Client: The target is the sulphur oxidation protein SoxZ domain-containing protein from bacteria.

Target sequence: MKIRVPSSIKKGEEFQVRALVVHPMEIISRDKAGKMIEKNYNFVHTVSAAFNGKEIMRGEMTQSISANPTISFPMVAAEPGKLVITFEDTTGAKHSGSVDIKF

Starting nanobody, numbered sequentially: QVQLVESGGGLVQAGGSLRLSCAASGFSISSVDPAWFRRAPGKEREFVAAIRWRGGTTFYTDSVKGRFTISRDHAKNTVSLQMNSLRPEDTAVYYCAAVSILGDSGGSYIAFYWGQGTRVTVSA

Predicted structure:
Amino acid sequence: MKIRVPSSIKKGEEFQVRALVVHPMEIISRDKAGKMIEKNYNFVHTVSAAFNGKEIMRGEMTQSISANPTISFPMVAAEPGKLVITFEDTTGAKHSGSVDIKF
Amino acid sequence: QVQLVESGGGLVQAGGSLRLSCAASGFSISSVDPAWFRRAPGKEREFVAAIRWRGGTTFYTDSVKGRFTISRDHAKNTVSLQMNSLRPEDTAVYYCAAVSILGDSGGSYIAFYWGQGTRVTVSA
Repeated sequence: MKIRVPSSIKKGEEFQVRALVVHPMEIISRDKAGKMIEKNYNFVHTVSAAFNGKEIMRGEMTQSISANPTISFPMVAAEPGKLVITFEDTTGAKHSGSVDIKF
Repeated sequence: QVQLVESGGGLVQAGGSLRLSCAASGFSISSVDPAWFRRAPGKEREFVAAIRWRGGTTFYTDSVKGRFTISRDHAKNTVSLQMNSLRPEDTAVYYCAAVSILGDSGGSYIAFYWGQGTRVTVSA
């Protein structure tokens, strides 16, 4: 996982967080009636961010997202700390990374 | 803290109109692509409409096309949903969301901030 934040972050000012997870994003196949026909699908459906242990963002993804998804979201920090981003896929696996927020 | 706050919900007769509004707190709504979702009683939350803040391209679920209009207000930094020709099946809690629209078709997105919702009831 790669997480990028600006090199200069100011207390109380909005900044963009960008994260990329390496993941195949294998989608569900469906028949003409819309019924699922593949049992071995694997895609990231949820992303969350925690700052200093507190959840600040929980995102939901559509199934049509390509492999190695990238997200970008605005954030504000009132203090320095550790940002942890976690992607969860349909197999129940969690893919986590972290970055330090410094002023 | 970042927040999305909806307003404008209520009770309306079938065929009537309502206008929902959404404002961001803690971030500029221009930093995201705003969207509306809804949850009807006993159903999953579903996509209704989205707008790319840059350029103003709009996306709608089929059941609301021609009746609902999503719009942005650069001066107030808000997004609105004008709902016309309302039907009882439009009854739901409507949620403002901050999304990132991926790709050109509008079918791929990540919804990462949510409002608390505003209730819309359409009586027969």

Consultant: Every structure and outcome here is a prediction, with no measurements behind it.

Client: Is the nanobody mutant with Ser28 to Thr and Tyr109 to Pro worth synthesizing for tighter binding?

Consultant: No, it is predicted to bind far worse, and no reliable bound structure emerges. Binder Tyr109 rests against target Thr62, and their backbones hydrogen-bond. Proline lacks a backbone NH and could disrupt that pairing, though the mutation at 28 may also contribute.

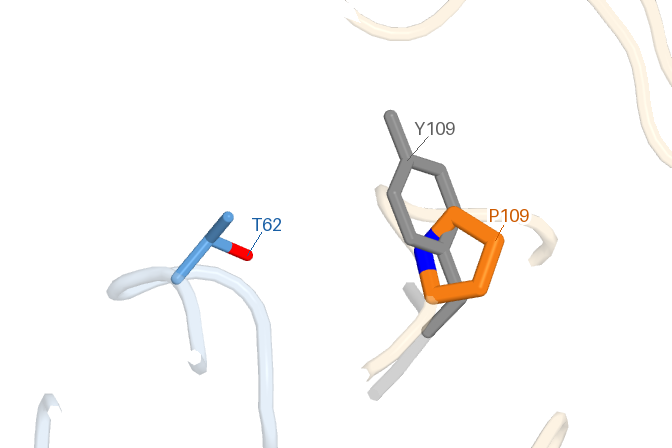
Tyr109 to Pro beside target Thr62, with the old side chain gray, the new one orange and the target blue. Only one of the repeated predictions is pictured each time, with dashes for its possible hydrogen bonds; the discussion ignores those that don't recur across predictions.

Client: If we make Ser31 to Leu and Ser108 to His, do we lose affinity?

Consultant: Yes, predicted affinity falls sharply, and the binder cannot be placed with confidence. Its Ser31 originally hydrogen-bonds to target Glu14, and its Ser108 to target Ser64. Larger replacements may not fit these polar contacts.

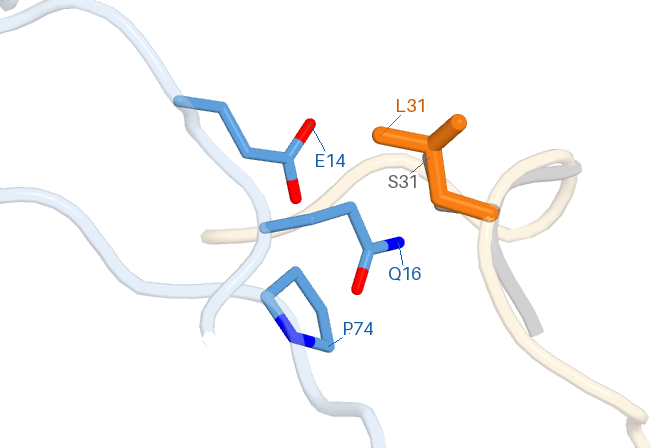
Ser31 to Leu near target Glu14, Gln16 and Pro74.

Client: What is your best estimate for Ala111 to His with Phe112 to Gln: does it strengthen, weaken or preserve binding?

Consultant: It weakens binding greatly, by this estimate, leaving no dependable pose. Binder Ala111 pairs its backbone with target Glu60, while binder Phe112 lies against target Met57, Phe73 and Pro74. Polar glutamine probably suits that hydrophobic patch poorly, but the histidine could share the blame.

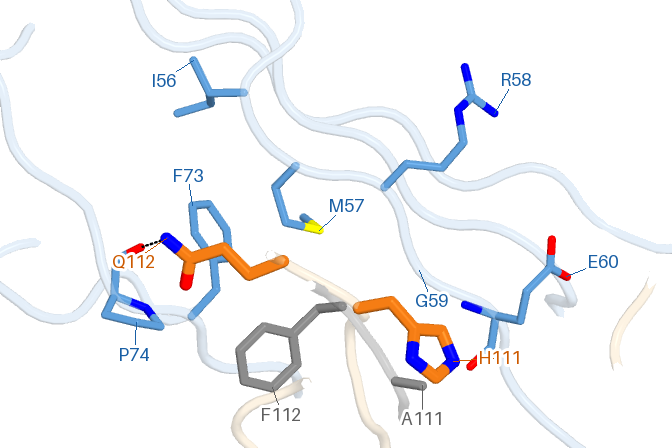
Phe112 to Gln and Ala111 to His near target Met57, Glu60, Phe73 and Pro74.

Client: Is Ile110 to Val with Phe112 to Gln worth making?

Consultant: No, expect far weaker binding, again without a trustworthy structure. Binder Ile110 contacts target Met61, Ile65 and Ile71, so both mutations alter hydrophobic packing. The recurrence of Gln112 makes it a suspect, without isolating it.

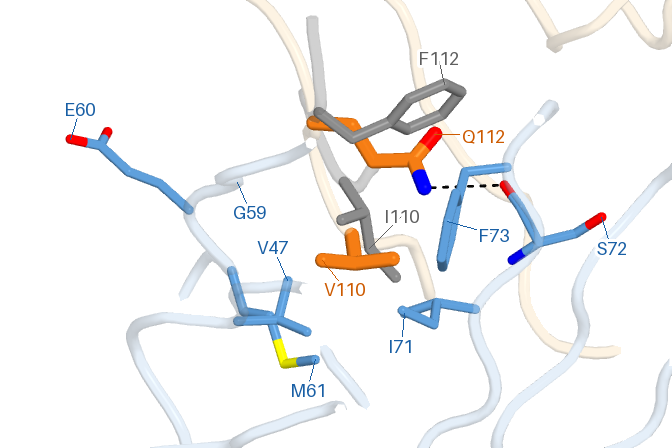
Phe112 to Gln and Ile110 to Val near target Met61, Ile71 and Phe73.

Client: Do we lose affinity with Ser28 to Thr and Ile110 to Val?

Consultant: No, we are predicted to gain it, and this mutant becomes the incumbent, the design we build on. Binder Thr28 keeps the backbone hydrogen bond to target Glu14 and adds one from its side chain. Binder Val110 retains target Met61 and Ile71 and trades Ile65 for Gly59, while binder Ser108 picks up Ile65. This suggests that Pro109 and Gln112 drive the earlier losses involving these mutations.

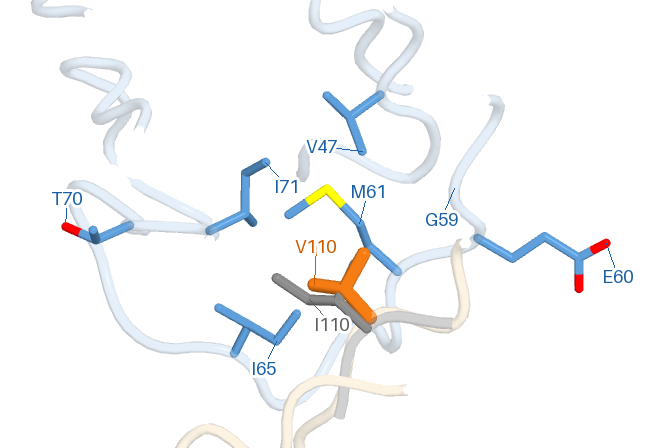
Ile110 to Val among target Gly59, Met61, Ile65 and Ile71.

Client: Would Phe27 to Ile with Val32 to Pro strengthen, weaken or preserve binding?

Consultant: Weaken it substantially, by prediction. Both binder positions still touch target Pro74, Ile27 also reaches target Glu14, and binder Ser31 gains a hydrogen bond to target Gln16. The contacts do not explain the loss.

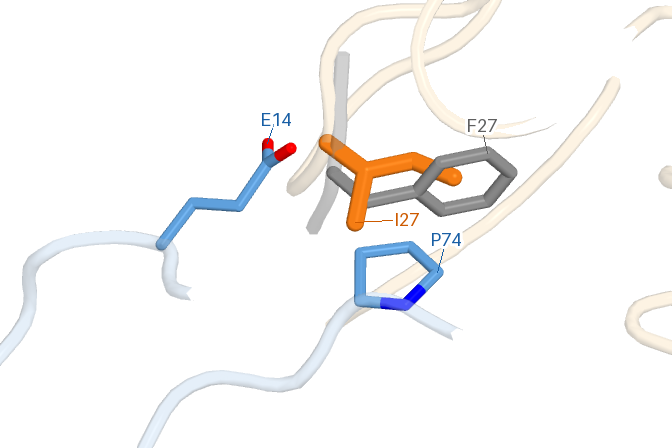
Phe27 to Ile beside target Glu14 and Pro74.

Client: Is Ser100 to Gln with Gly107 to Leu worth synthesizing?

Consultant: Yes, likely worth it: predicted binding improves, and both mutations join the incumbent. Binder Ser100 only grazes target Ser72, whereas the longer glutamine hydrogen-bonds to the backbone of target Thr70 and Ser72 and lies against Ile71 and Ser72. Binder Leu107 keeps glycine's backbone bonds to target Thr62 and Ser64. Glutamine's reach is a plausible reason, but the two effects are not separated.

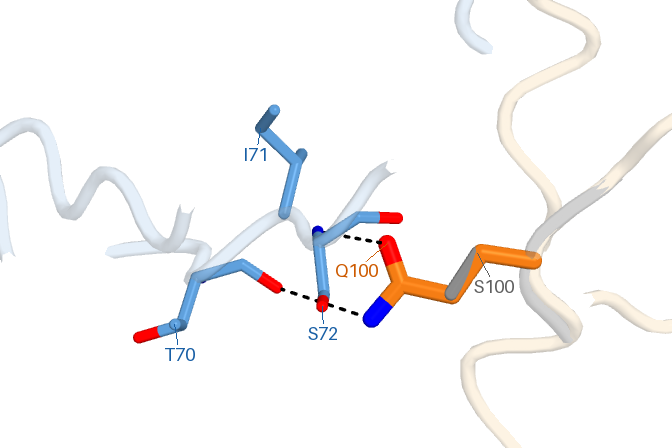
Ser100 to Gln alongside target Thr70, Ile71 and Ser72.

Client: If we make Leu107 to Ser and Phe112 to Glu, does affinity suffer?

Consultant: Yes, computed affinity drops steeply, with no convincing bound arrangement. Serine could in principle keep the backbone bonds at binder position 107. Glutamate, however, would bring a charge to target Met57, Phe73 and Pro74, where shedding its water is probably costly.

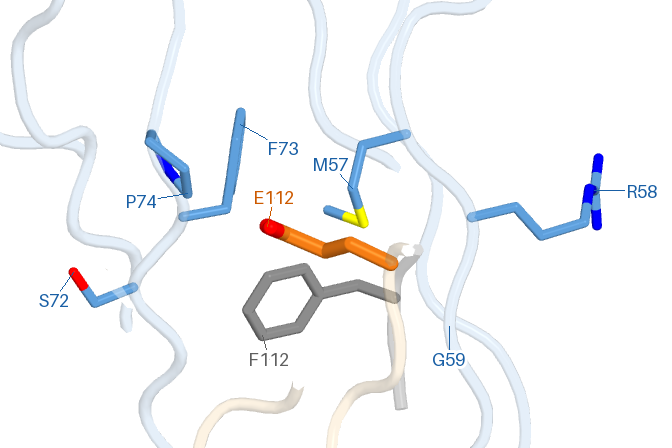
Phe112 to Glu near target Met57, Phe73 and Pro74.

Client: What is your estimate for Tyr109 to His with Phe112 to His?

Consultant: Much weaker binding, as modelled. Binder His109 preserves the contacts with target Thr62. Binder His112 still meets target Met57 and Phe73, but both it and binder Ser31 lose target Pro74. A smaller, more polar ring appears insufficient at one or both positions.

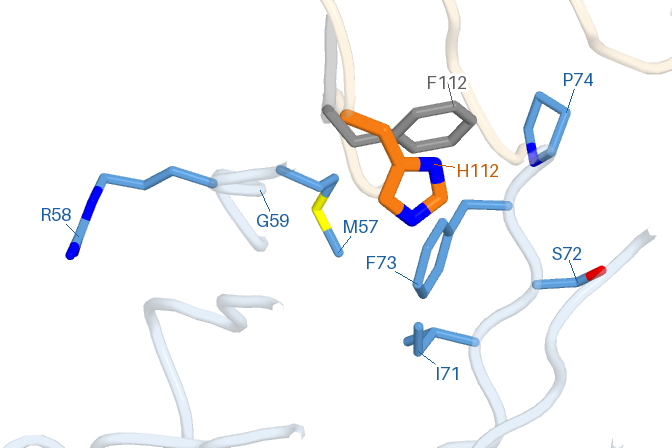
Phe112 to His beside target Met57, Phe73 and Pro74.

Client: Should I synthesize Gln100 to Arg with Tyr109 to Ile?

Consultant: No, it is expected to bind far worse. Binder Arg100 holds target Ser72 but gives up Thr70 and Ile71. Binder Ile109 loses its backbone bonds to target Thr62, and target Glu60 loses both its salt bridge with binder Arg45 and its contact with binder Trp114. Such scattered losses suggest that the binder sits differently.

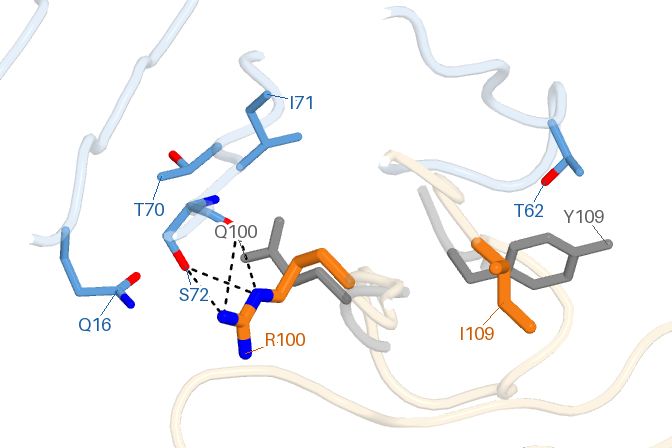
Gln100 to Arg and Tyr109 to Ile near target Thr62, Thr70, Ile71 and Ser72.

Client: Would Ser108 to Thr with Tyr109 to Ala cost us affinity?

Consultant: Yes, a large drop is predicted. Binder Thr108 hydrogen-bonds to target Gln63, abandoning Ser64 and Ile65. Binder Ala109 keeps its backbone bonds to target Thr62 but lacks tyrosine's packing. Binder Gln100 and Leu107 also lose their bonds to target Thr70 and Ser64, respectively, so the CDR3 loop carrying them may shift.

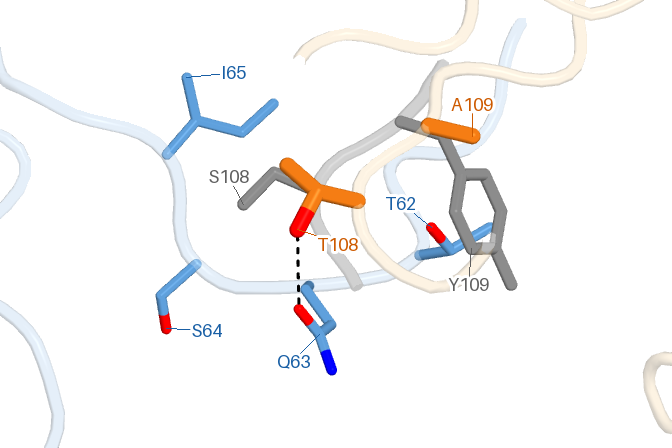
Tyr109 to Ala and Ser108 to Thr along target Thr62, Gln63, Ser64 and Ile65.

Client: Does Gln100 to Thr with Tyr109 to Ile strengthen, weaken or preserve binding?

Consultant: It weakens it severely, by this estimate. Binder Thr100 bonds to the backbone of target Ser72 but seems too short to reach Thr70 as well. Binder Ile109 again loses the pairing with target Thr62, and binder Leu107 and Ser108 each give up a bond to target Ser64. Isoleucine's branching near the backbone may suit this stretch poorly.

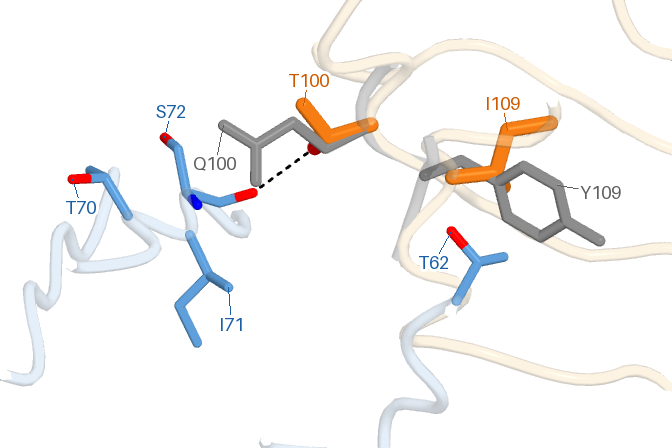
Tyr109 to Ile and Gln100 to Thr near target Thr62, Thr70 and Ser72.

Client: Is Ser31 to Asp with Tyr109 to Lys worth making?

Consultant: No, predicted binding is far poorer. Binder Asp31 replaces a hydrogen bond to target Glu14 with a nearby like charge, which probably repels it. Binder Lys109 keeps the backbone bonds to target Thr62 but not the packing. Binder Thr28 also loses its side-chain bond to target Glu14, while binder Val110 and Phe112 part from target Gly59 and Pro74, respectively.

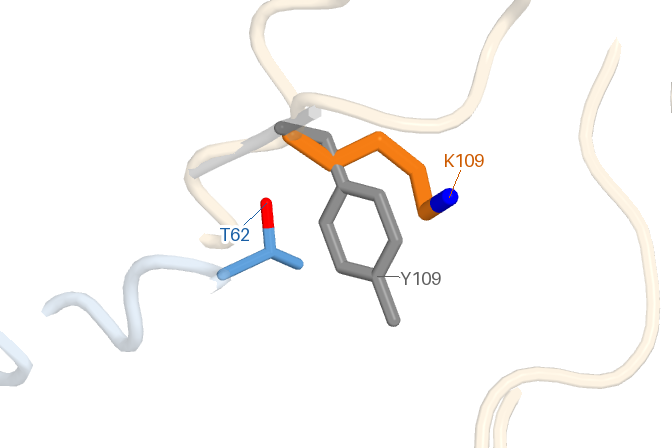
Tyr109 to Lys beside target Thr62.

Client: If we make Val32 to Leu and Trp53 to Arg, do we lose affinity?

Consultant: No, modelled affinity rises, and the incumbent takes both mutations. Binder Trp53 has no lasting contact, whereas arginine, a long and flexible hydrogen-bond donor, reaches target Gln16 and the backbone of Ser72. Binder Leu32 stays against target Pro74. Binder Phe112 trades target Pro74 for Ile71, and binder Gln100 and Tyr113 lose packing against target Ser72 and Met57, respectively. The new bonds may outweigh those losses, though leucine could also help.

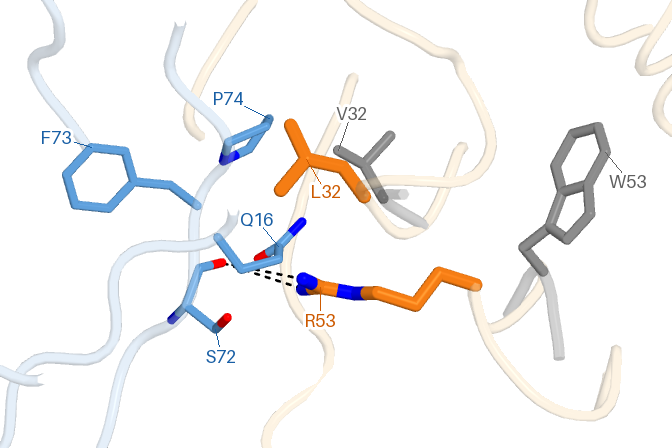
Val32 to Leu and Trp53 to Arg near target Gln16, Ser72 and Pro74.

Client: What is your best estimate for Gln100 to Thr with Val110 to Ile?

Consultant: Binding is predicted to weaken greatly. Binder Thr100 merely brushes target Ser72, without glutamine's bonds to the target backbone. Binder Ile110 regains target Ile65 but leaves Gly59. Binder Ser31, Arg53 and Ser108 lose hydrogen bonds too, suggesting that the disturbance spreads to the other loops.

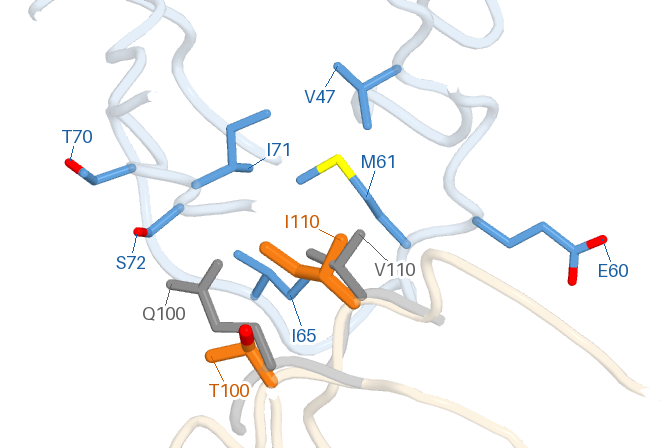
Val110 to Ile and Gln100 to Thr near target Met61, Ile65, Thr70 and Ser72.

Client: Is Arg53 to Asn with Tyr113 to Asp worth synthesizing?

Consultant: No, expect much worse binding. Neither new residue keeps steady contact with the target, and asparagine is probably too short to reproduce arginine's bonds to target Gln16 and Ser72. Binder Tyr113 only skims target Ile56 and Met57, but a charge near those nonpolar residues may add a penalty.

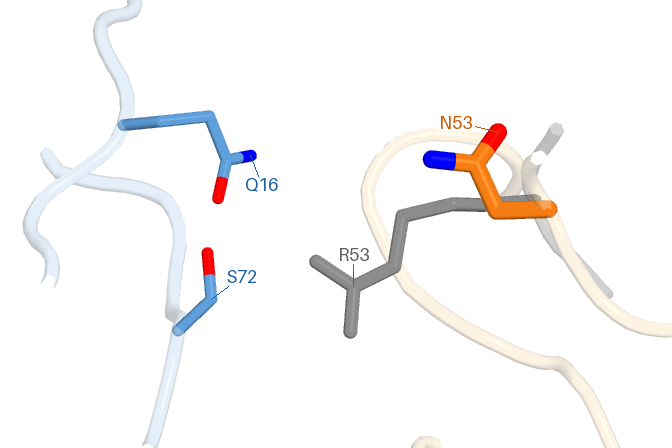
Arg53 to Asn near target Gln16 and Ser72.

Client: Do we lose affinity with Ala111 to Val and Tyr113 to Phe?

Consultant: No, predicted affinity is about the same, and the incumbent stays unchanged. Binder Val111 keeps the backbone pairing with target Glu60. Binder Phe113 settles against target Met57 and binder Trp114 against target Glu60, but the added packing brings no clear benefit.

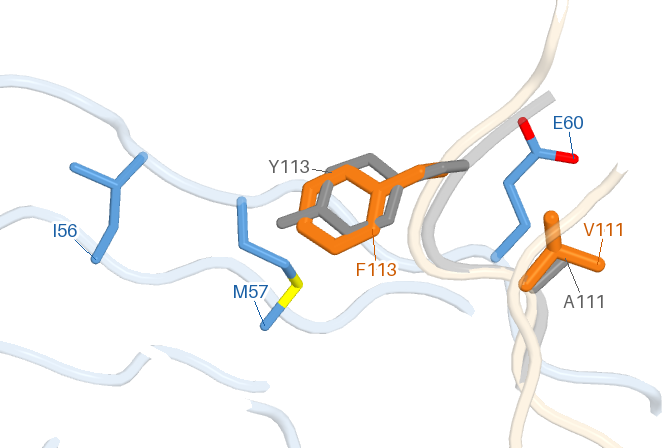
Ala111 to Val and Tyr113 to Phe near target Ile56, Met57 and Glu60.

Client: Which design is best overall?

Consultant: The incumbent carrying Ser28 to Thr, Val32 to Leu, Trp53 to Arg, Ser100 to Gln, Gly107 to Leu and Ile110 to Val. It is predicted to bind far better than the starting nanobody, and its interface is modelled with confidence.

Final sequence: QVQLVESGGGLVQAGGSLRLSCAASGFTISSLDPAWFRRAPGKEREFVAAIRRRGGTTFYTDSVKGRFTISRDHAKNTVSLQMNSLRPEDTAVYYCAAVQILGDSGLSYVAFYWGQGTRVTVSA

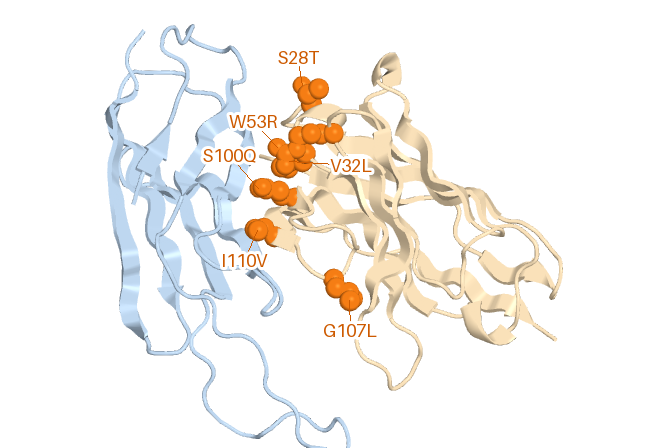
The final complex, with the target pale blue, the binder pale orange and side chains that differ from the start as orange spheres.

Client: What does this target want from a binder?

Consultant: The predictions favor a CDR3 whose backbone at 107, 109 and 111 hydrogen-bonds along target Glu60, Thr62 and Ser64. Since mutations come in pairs, individual side-chain preferences are inferences. For packing, they point to binder Phe112 against target Met57, Ile71 and Phe73, a compact Val110 against target Gly59 and Met61, and Tyr109 against target Thr62. Hydrophobic binder Phe27 and Leu32 cover target Pro74.

Long polar side chains are favored at binder Gln100 and Arg53, which between them reach the target backbone at Thr70 and Ser72. Small hydroxyl-bearing residues suit binder positions 28 and 31, facing target Glu14, and 108, facing target Ser64. Binder Arg45 forms a salt bridge with target Glu60 and binder Leu102 contacts target Ile65, though neither is varied. Binder positions 111 and 113 appear to tolerate conservative nonpolar changes.

The predictions argue against polar or charged replacements for binder Phe112, an acid facing target Glu14, shorter side chains at binder positions 53 and 100, and proline at 32 or 109. They also favor leaving binder Tyr109 alone, since every mutant replacing it fares far worse, even when its backbone bonds survive.